# Editing a nanobody against an Aquimarina carbohydrate-binding domain-containing protein

The binder covers a mostly helical surface on a carbohydrate-binding domain-containing protein from Aquimarina. The N-terminal helix and a later helix form this patch, mixing hydrophobic and polar side chains. All structures and binding effects described here come from computation, and none is measured in a laboratory.

Target sequence: MPTIIEHYEHKLNEAKARLKKASIAVSTKNTGIEWPEFNEASKHLLICERQLAVSKNEEYADVIDFPVVWDVGAPLPHLFMNDHKAYLLFYVRSVDPNWDGTYTTIVDTASDKATSLALVEFEYCTSAKLGSPNDEVFEGHPLYGKGLELYAPLQIINSNWIKEIKKINSVHTNYNADNWKNTKHFFFGFHDSIFECIADSFKVELHQTSFRSLMQIVCQKLVR

Starting nanobody (VHH) sequence: EVKLVESGGGLVQPGGSLRLSCAASGSISDFLVIGWYRQTPGKQRDLVADILINGKPDYGDSVKGRFTISRDNTKNTVYLQMNSLKPEDTAVYYCYGLLSGSEEYWGQGTQVTVSS

In silico complex, binder last:
């Protein structure tokens, strides 16, 4: 009789085969009707990855609620942080009502033109990083194959990074593990970089202003 | 030590319904996976349905759309609602659970017989 873990390993292998078949169909037939199955197979693979990680009590990524979808091509995330506060600023998806499908709008962070921006404040942020990999080498991320996906807001469950931070803090004579019960590991995959942080929660503000103007507001928030 | 006890099996006509219960002696919220397997004589046990610790259910292909798994954490009980029963659903149904450290627990089983 297969073990419970062997059952989920088999499901993952079937999901990989399904996606491989769907990928071939998209690349060889190119009629457009192949994309719904490719998208469903991709989504199913992520579900199977997460199920296996859960059954092994391992680290995995799960999708969280988030009020916006960021710009896929040029989100241009900026991290503003000091010892007490952490802010992440990026472009969100907008539809140009005058776009006729024949041109691409160039994003310029130095422009005074108003655009759709998200400002995320992370509460009780203890660590953050913004950097490699980009979307082309995403498979090199240690959590690849554990339900990780680009262009989605994720939480990492059973986070090894949280365990490491708790271990560091455990040398303190007054260490209390209950102070870490609400600590979360957030993962935001962008086009050119990954943002990850350890924090209790976040708040999202949506702005219609220039990138430069919002950066100035964030600098004032950091001082205070 | 955790014990799992099934109930609710019996004889039912094709097209009928049954609800199985699995009561745990400990908290069911601690299981990484908890649910149901079934065994037909001369065959291996097959997955029927389970619930992962993240709250997501999973179903075997032959029961999708007909069976529904649920849990009541206050009663430490997992339920299997079986609708539109067919003769091929005749089996011994086992409650099972997986804890961290790869510890598997199994109930004694309850007989479900679907026959006219």
């Amino acid at each position: 009789m297969p073990t419970i873990i062997e059952h989920y390993e088999h499901k993952l292998n079937e999901a990989k085969a399904r996606l491989k078949k769907a990928s071939i169909a998209v690349s060889t037939k190119n009629t457009g009707i192949e994309w719904p199955e490719f998208n469903e197979a991709s989504k199913h693979l992520l579900i199977c990855e997460r199920q296996l990680a859960v059954s092994k009590n391992e680290e995995y990524a799960d999708v969280i609620d988030f009020p916006v979808v960021w710009d896929v091509g040029a989100p241009l995330p900026h991290l503003f942080m000091n010892d007490h506060k952490a802010y992440l600023l990026f472009y969100v998806r907008s539809v140009d009502p005058n776009w006729d499908g024949t041109y691409t709008t160039i994003v310029d962070t130095a422009s005074d033109k108003a655009t759709s921006l998200a400002l995320v404040e992370f509460e009780y942020c203890t660590s953050a990083k913004l950097g490699s990999p980009n979307d082309e080498v995403f498979e090199g991320h240690p959590l690849y194959g554990k339900g990780l996906e680009l262009y989605a807001p994720l939480q990492i469950i059973n986070s090894n990074w949280i365990k490491e931070i708790k271990k560091i803090n455990s040398v303190h004579t007054n260490y209390n593990a209950d102070n870490w019960k609400n600590t979360k590991h957030f993962f935001f995959g962008f086009h050119d970089s990954i943002f990850e942080c350890i924090a209790d929660s976040f708040k999202v503000e949506l702005h219609q202003t220039s990138f430069r103007s919002l950066m100035q507001i964030v600098c004032q928030k950091l001082v205070r | 030590e955790v014990k799992l006890v099934e109930s609710g099996g019996g004889l039912v006509q094709p097209g009928g319904s049954l609800r199985l219960s699995c009561a745990a002696s400990g908290s069911i919220s601690d299981f990484l996976v908890i649910g149901w397997y079934r065994q037909t004589p001369g065959k291996q046990r097959d997955l029927v349905a389970d619930i992962l610790i993240n709250g997501k259910p999973d179903y075997g292909d032959s029961v999708k759309g007909r069976f529904t798994i649920s849990r009541d954490n206050t009663k430490n009980t997992v339920y299997l609602q079986m609708n539109s029963l067919k003769p091929e659903d005749t089996a011994v149904y086992y409650c099972y659970g997986l804890l961290s450290g790869s510890e598997e627990y199994w109930g004694q089983g309850t007989q479900v017989t679907v026959s006219s």

Residues are numbered sequentially along each chain, without an antibody numbering scheme. At the start, binder V33, Y96 and L98 gather around target I4, while framework residues R45 and W106 meet target M1. In CDR2, binder D50 hydrogen-bonds to target Y8, and binder L52 rests against target Q51 and V54. Each step edits the best design so far, called the reference, and is compared with it.

## Step 1: CDR1

The edit L to Y at position 32 is predicted to be very harmful. The binder's leucine rests against target N57, in a loop, whereas the tyrosine variant cannot be placed reliably on the target. A rigid aromatic ring may fit poorly where leucine sits. The reference stays unchanged.

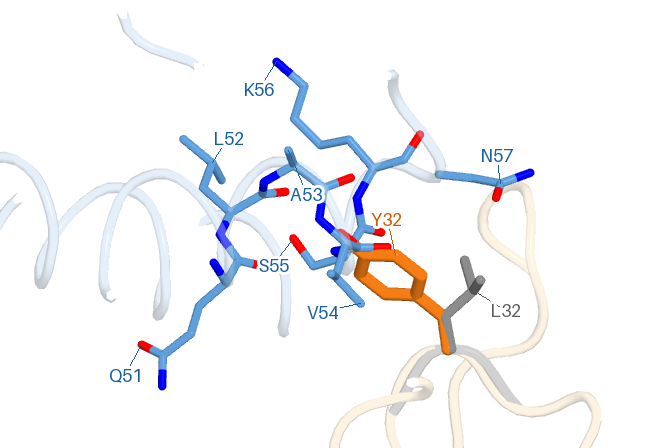
L to Y at position 32, laid onto the earlier pose near target V54, S55 and N57, with the old side chain gray, the new one orange and target residues blue. Dashes in these pictures mark polar contacts in a single prediction; the discussion ignores those that don't recur across predictions.

## Step 2: CDR3

With E to I at position 104, predicted binding is sharply reduced. The binder's glutamate accepts a hydrogen bond from the backbone of target I4. Isoleucine's side chain cannot do this, which may be why the variant's position on the target becomes uncertain. Glutamate is kept.

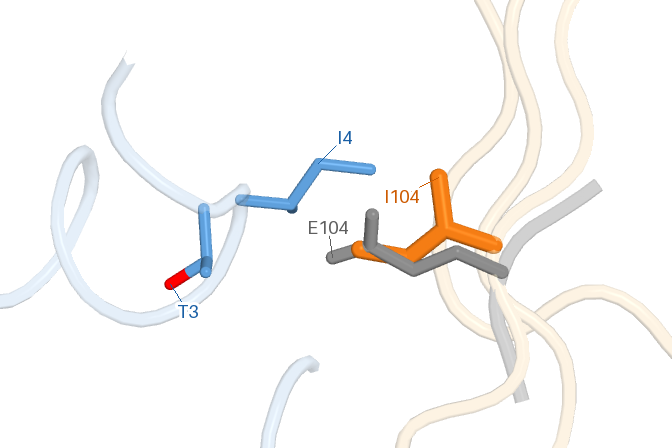
E to I at position 104, with target T3 and I4.

## Step 3: CDR3

L to Y at position 98 comes out far behind in the prediction. Leucine lies against target I4 and S55, bridging the helices, and with tyrosine no dependable pose emerges. The larger ring may be hard to accommodate in this version of the binder, so the edit is dropped.

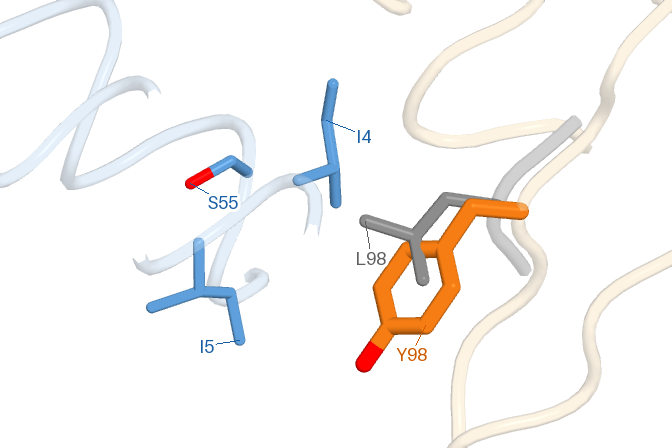
L to Y at position 98, with target I4, I5 and S55.

## Step 4: CDR3

S to R at position 102 is expected to hurt. The serine only grazes target I5, yet the arginine variant has no trustworthy placement. Losing so light a contact does not explain the result, though the added length or charge could play a part. Serine remains.

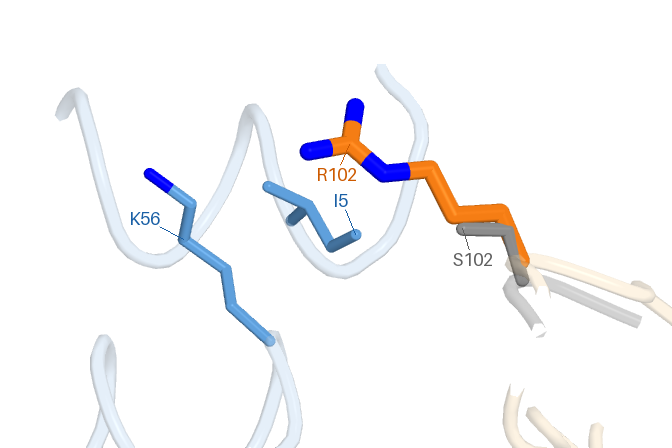
S to R at position 102, with target I5 and K56.

## Step 5: CDR1

For L to F at position 32, the predicted effect is strongly negative. Leucine's contact with target N57 again gives way to an uncertain pose. Phenylalanine lacks tyrosine's hydroxyl, so the aromatic ring they share is the likelier difficulty. The reference retains leucine.

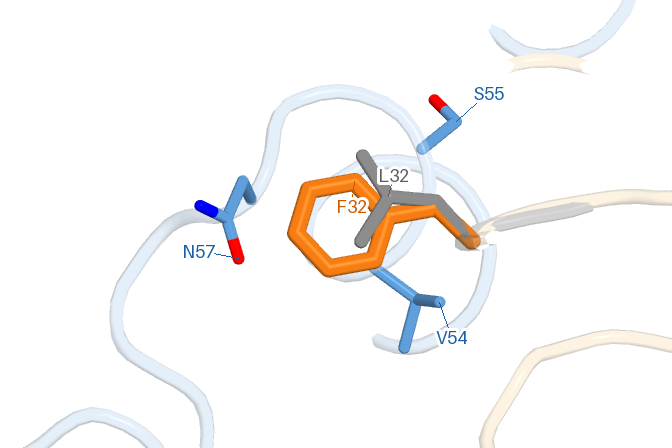
L to F at position 32, laid onto the earlier pose beside target V54, S55 and N57.

## Step 6: CDR3

L to I at position 98 is expected to hurt a great deal. Leucine contacts target I4 and S55, while the isoleucine variant yields no reliable complex. These side chains are similar in size and hydrophobicity but branch at different points, suggesting that shape matters here. The edit is discarded.

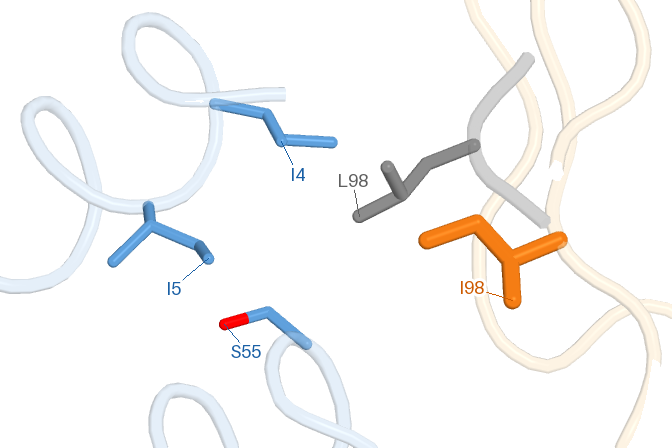
L to I at position 98, with target I4, I5 and S55.

## Step 7: CDR2

With K to S at position 56, predicted binding is greatly improved. The binder's lysine only brushes target D62, whereas serine forms a hydrogen bond with target Q51. Elsewhere, binder V33 and L52 gain contact with target Y8, and binder N54 meets target V54.

A short polar side chain plausibly lets CDR2 settle closer to the helices while pairing with the glutamine's amide. This variant becomes the reference.

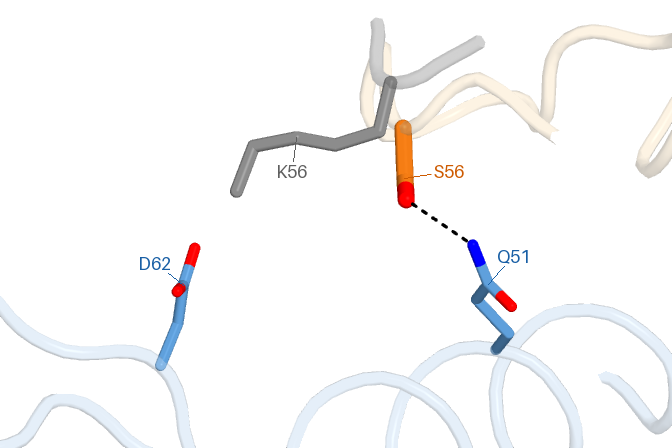
K to S at position 56, with target Q51 and D62.

## Step 8: CDR2

The predicted effect of D to Y at position 58 is large and negative. The aspartate hydrogen-bonds to target H7, lies against target Y8 and K11, and forms a salt bridge with that lysine. The tyrosine variant has no well-defined pose. In the loop as it stands, a bulky neutral ring apparently cannot make up for those polar interactions. The edit is not kept.

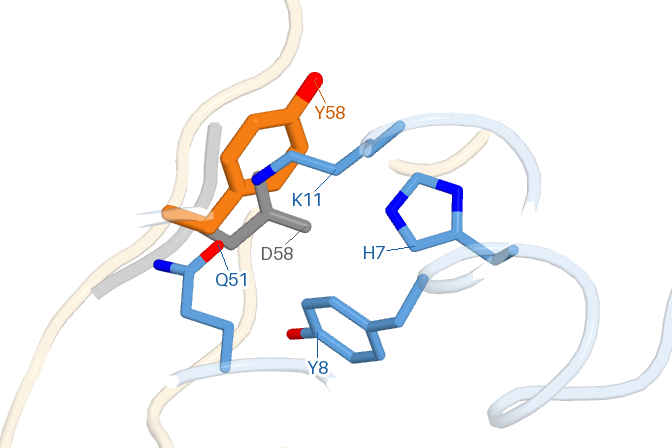
D to Y at position 58, laid onto the earlier pose with target H7, Y8, K11 and Q51.

## Step 9: CDR2

G to S at position 55 is predicted to be highly harmful. The glycine has no consistent contact with the target, but the serine variant cannot be positioned with confidence. Contacts offer no explanation. Glycine permits backbone angles that other residues disfavor, and the loop may need them, so the effect could be indirect. Glycine stays.

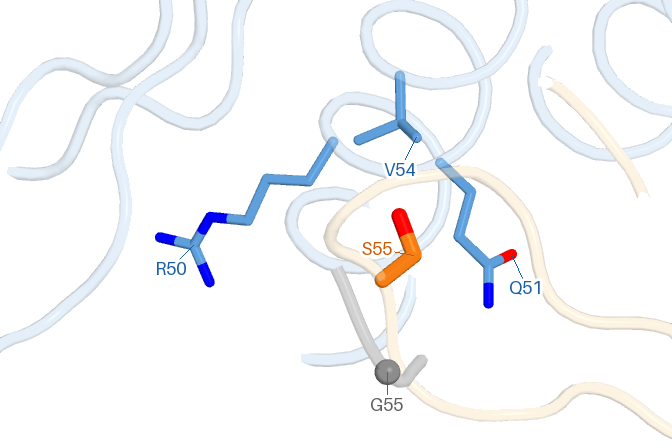
G to S at position 55, laid onto the earlier pose near target R50, Q51 and V54.

## Step 10: CDR2

I to S at position 53 comes out ahead in the prediction. Both residues make only glancing contact with target V54, so the contacts do not account for the gain. A small polar residue may simply suit a position that buries little against the target. The new reference carries binder S53 and S56.

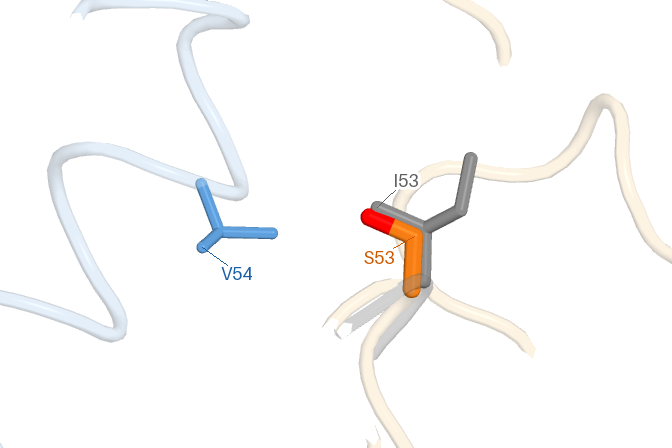
I to S at position 53, with target V54.

## Step 11: CDR3

L to Q at position 98 leaves predicted binding much reduced. Leucine now nestles against target I4, I5 and S55, whereas glutamine only skims I4. Binder V33 also loses contact with target Y8 and S55, and binder E104 with target T3. A polar amide seems a poor partner for the target's isoleucines, and the loosening appears to spread. Leucine is retained.

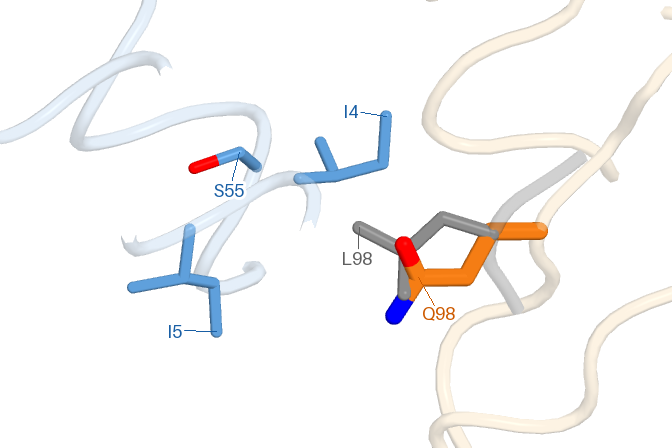
L to Q at position 98, with target I4, I5 and S55.

## Step 12: CDR3

Made on the current reference, L to Y at position 98 is predicted to be harmless, with no clear gain. Tyrosine keeps leucine's contact with target I4 but not those with I5 and S55. Binder V33 loses target Y8, and binder E104 loses both its contact with target T3 and its hydrogen bond to the I4 backbone.

These losses do not explain the even outcome. The same edit is very costly in step 3, so the CDR2 serines added since then seem to make the binder more tolerant. The reference keeps leucine.

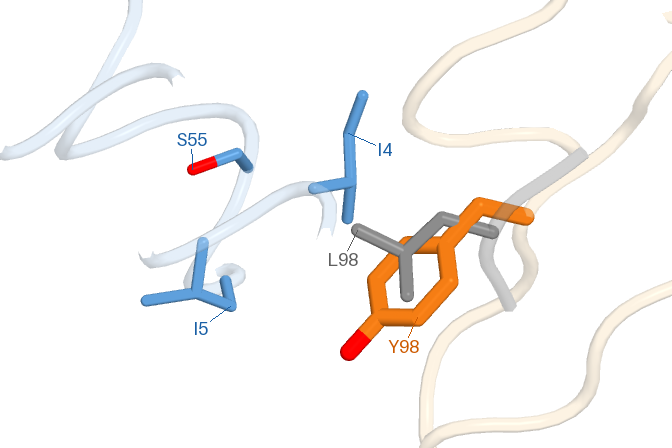
L to Y at position 98, shown against target I4, I5 and S55.

## Step 13: CDR2

Together, P to L at position 57 and D to Y at position 58 are expected to help. The proline's backbone hydrogen bond to target Q51 gives way to a faint contact from leucine. Tyrosine lies against target H7 and K11, replacing aspartate's hydrogen bond, salt bridge and contact with target Y8.

Binder L47 gains contact with target I4, and binder N54 with target Y60. Meanwhile, binder V33 loses target Y8, and binder L98 eases away from target I4 and S55.

Removing proline may free the loop to lay the ring along the histidine and the lysine's hydrocarbon stem. However, leucine is never tried alone, and the reference has also gained S53 since step 8, so neither edit can take the credit. Both are carried forward.

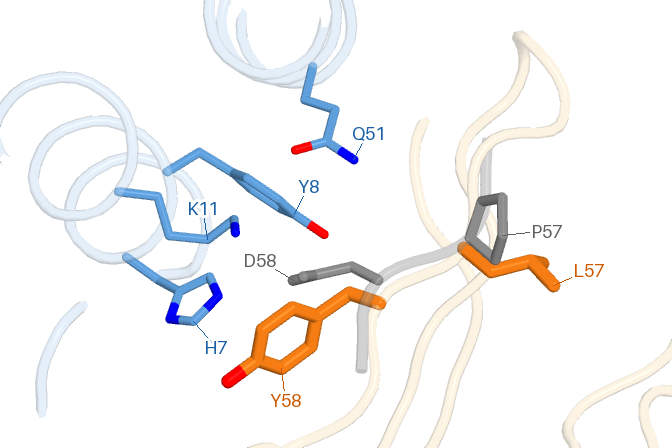
P to L at position 57 and D to Y at position 58, with target H7, Y8, K11 and Q51.

## Step 14: CDR3

On this reference, L to Q at position 98 comes out behind in the prediction. Leucine now only grazes target I4 and S55, and glutamine is similarly loose against I4, I5 and S55. The contacts say little, but a smaller penalty than in step 11 is consistent with leucine contributing less. Leucine stays.

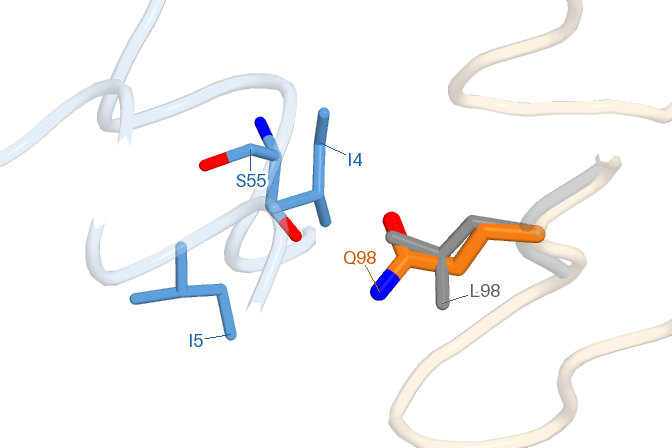
L to Q at position 98, shown against target I4, I5 and S55.

## Step 15: CDR3

G to P at position 101, combined with S to D at position 102, is predicted to be harmful. Neither original residue holds a steady contact with the target. Proline reaches target K56 and N57, while aspartate finds no lasting partner. The added contact does not explain the decline. A stiffer loop or the new charge could be responsible, but the edits cannot be separated, and both are dropped.

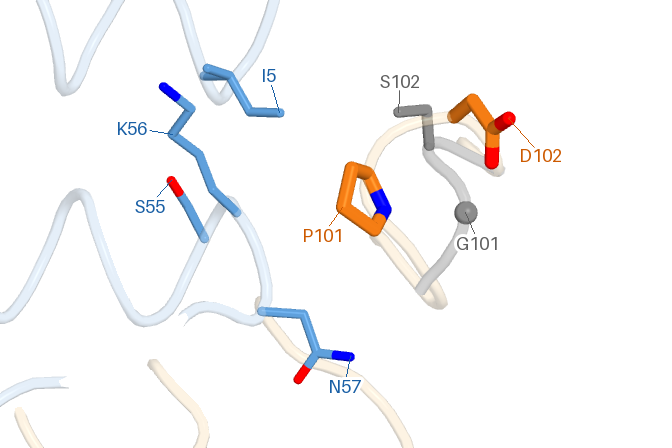
G to P at position 101 and S to D at position 102, with the old binder laid onto the new pose near target I5, S55, K56 and N57.

## Step 16: CDR3

For Y to L at position 96, the predicted effect is negative. Both side chains contact target I4. With leucine, binder L98 regains target I4 and S55 and binder E104 meets target T3, but framework residues Q44 and L47 lose target M1 and I4, respectively. The broader tyrosine may support a pose that keeps the framework engaged, and it is retained.

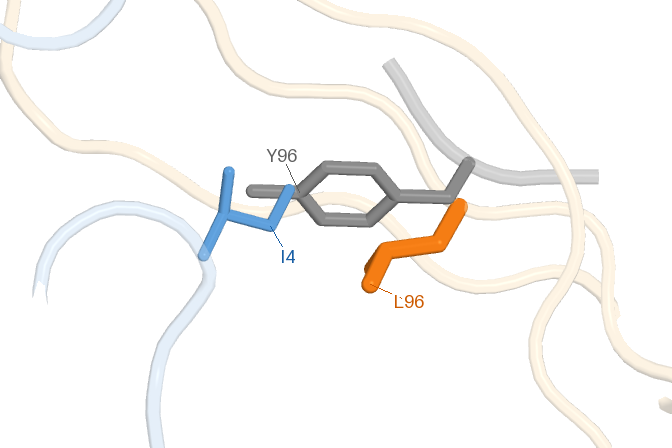
Y to L at position 96, with target I4.

## The resulting design

The best design is the reference from step 13. It carries I to S at position 53, K to S at position 56, P to L at position 57 and D to Y at position 58, all in CDR2. It comes out far ahead of the start in the prediction, with a confidently modelled interface.

Final sequence: EVKLVESGGGLVQPGGSLRLSCAASGSISDFLVIGWYRQTPGKQRDLVADILSNGSLYYGDSVKGRFTISRDNTKNTVYLQMNSLKPEDTAVYYCYGLLSGSEEYWGQGTQVTVSS

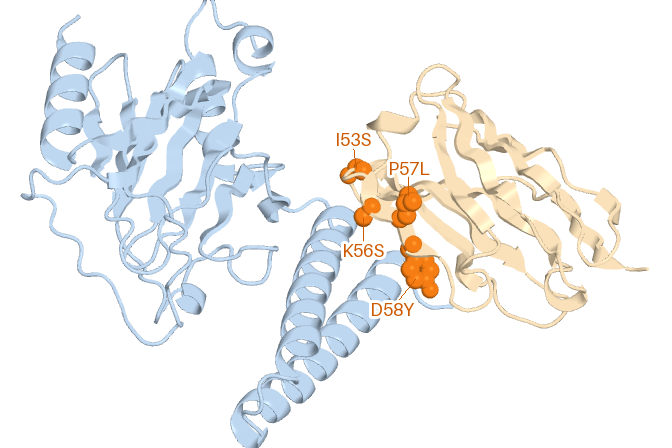
The whole final complex, with the target pale blue, the binder pale orange and side chains that differ from the start as orange spheres.

## What the target wants from a binder

The predictions favor hydrophobic cover for target I4, supplied by binder V33, L47 and Y96, with tyrosine preferred to leucine at 96. Binder Q44, R45 and W106 meet target M1. In CDR2, D50 hydrogen-bonds to target Y8, L52 spans target Y8, Q51 and V54, and N54 contacts target V54 and Y60. Apart from position 96, these roles rest on modelled contacts alone.

The clearest predicted gain comes from a short hydrogen-bonding side chain, serine, at binder position 56, facing target Q51. Serine is also favored at 53. Against target H7 and K11, tyrosine at 58 is favored in the design carrying S53 and L57, but strongly disfavored in the earlier loop without them.

The predictions also favor keeping the binder's leucines at 32 and 98, glycine at 55 and glutamate at 104. They argue against aromatic rings at 32, glutamine or isoleucine at 98, arginine at 102, and proline at 101 paired with aspartate at 102. These preferences can shift with the rest of the binder, as tyrosine at 58 and at 98 shows.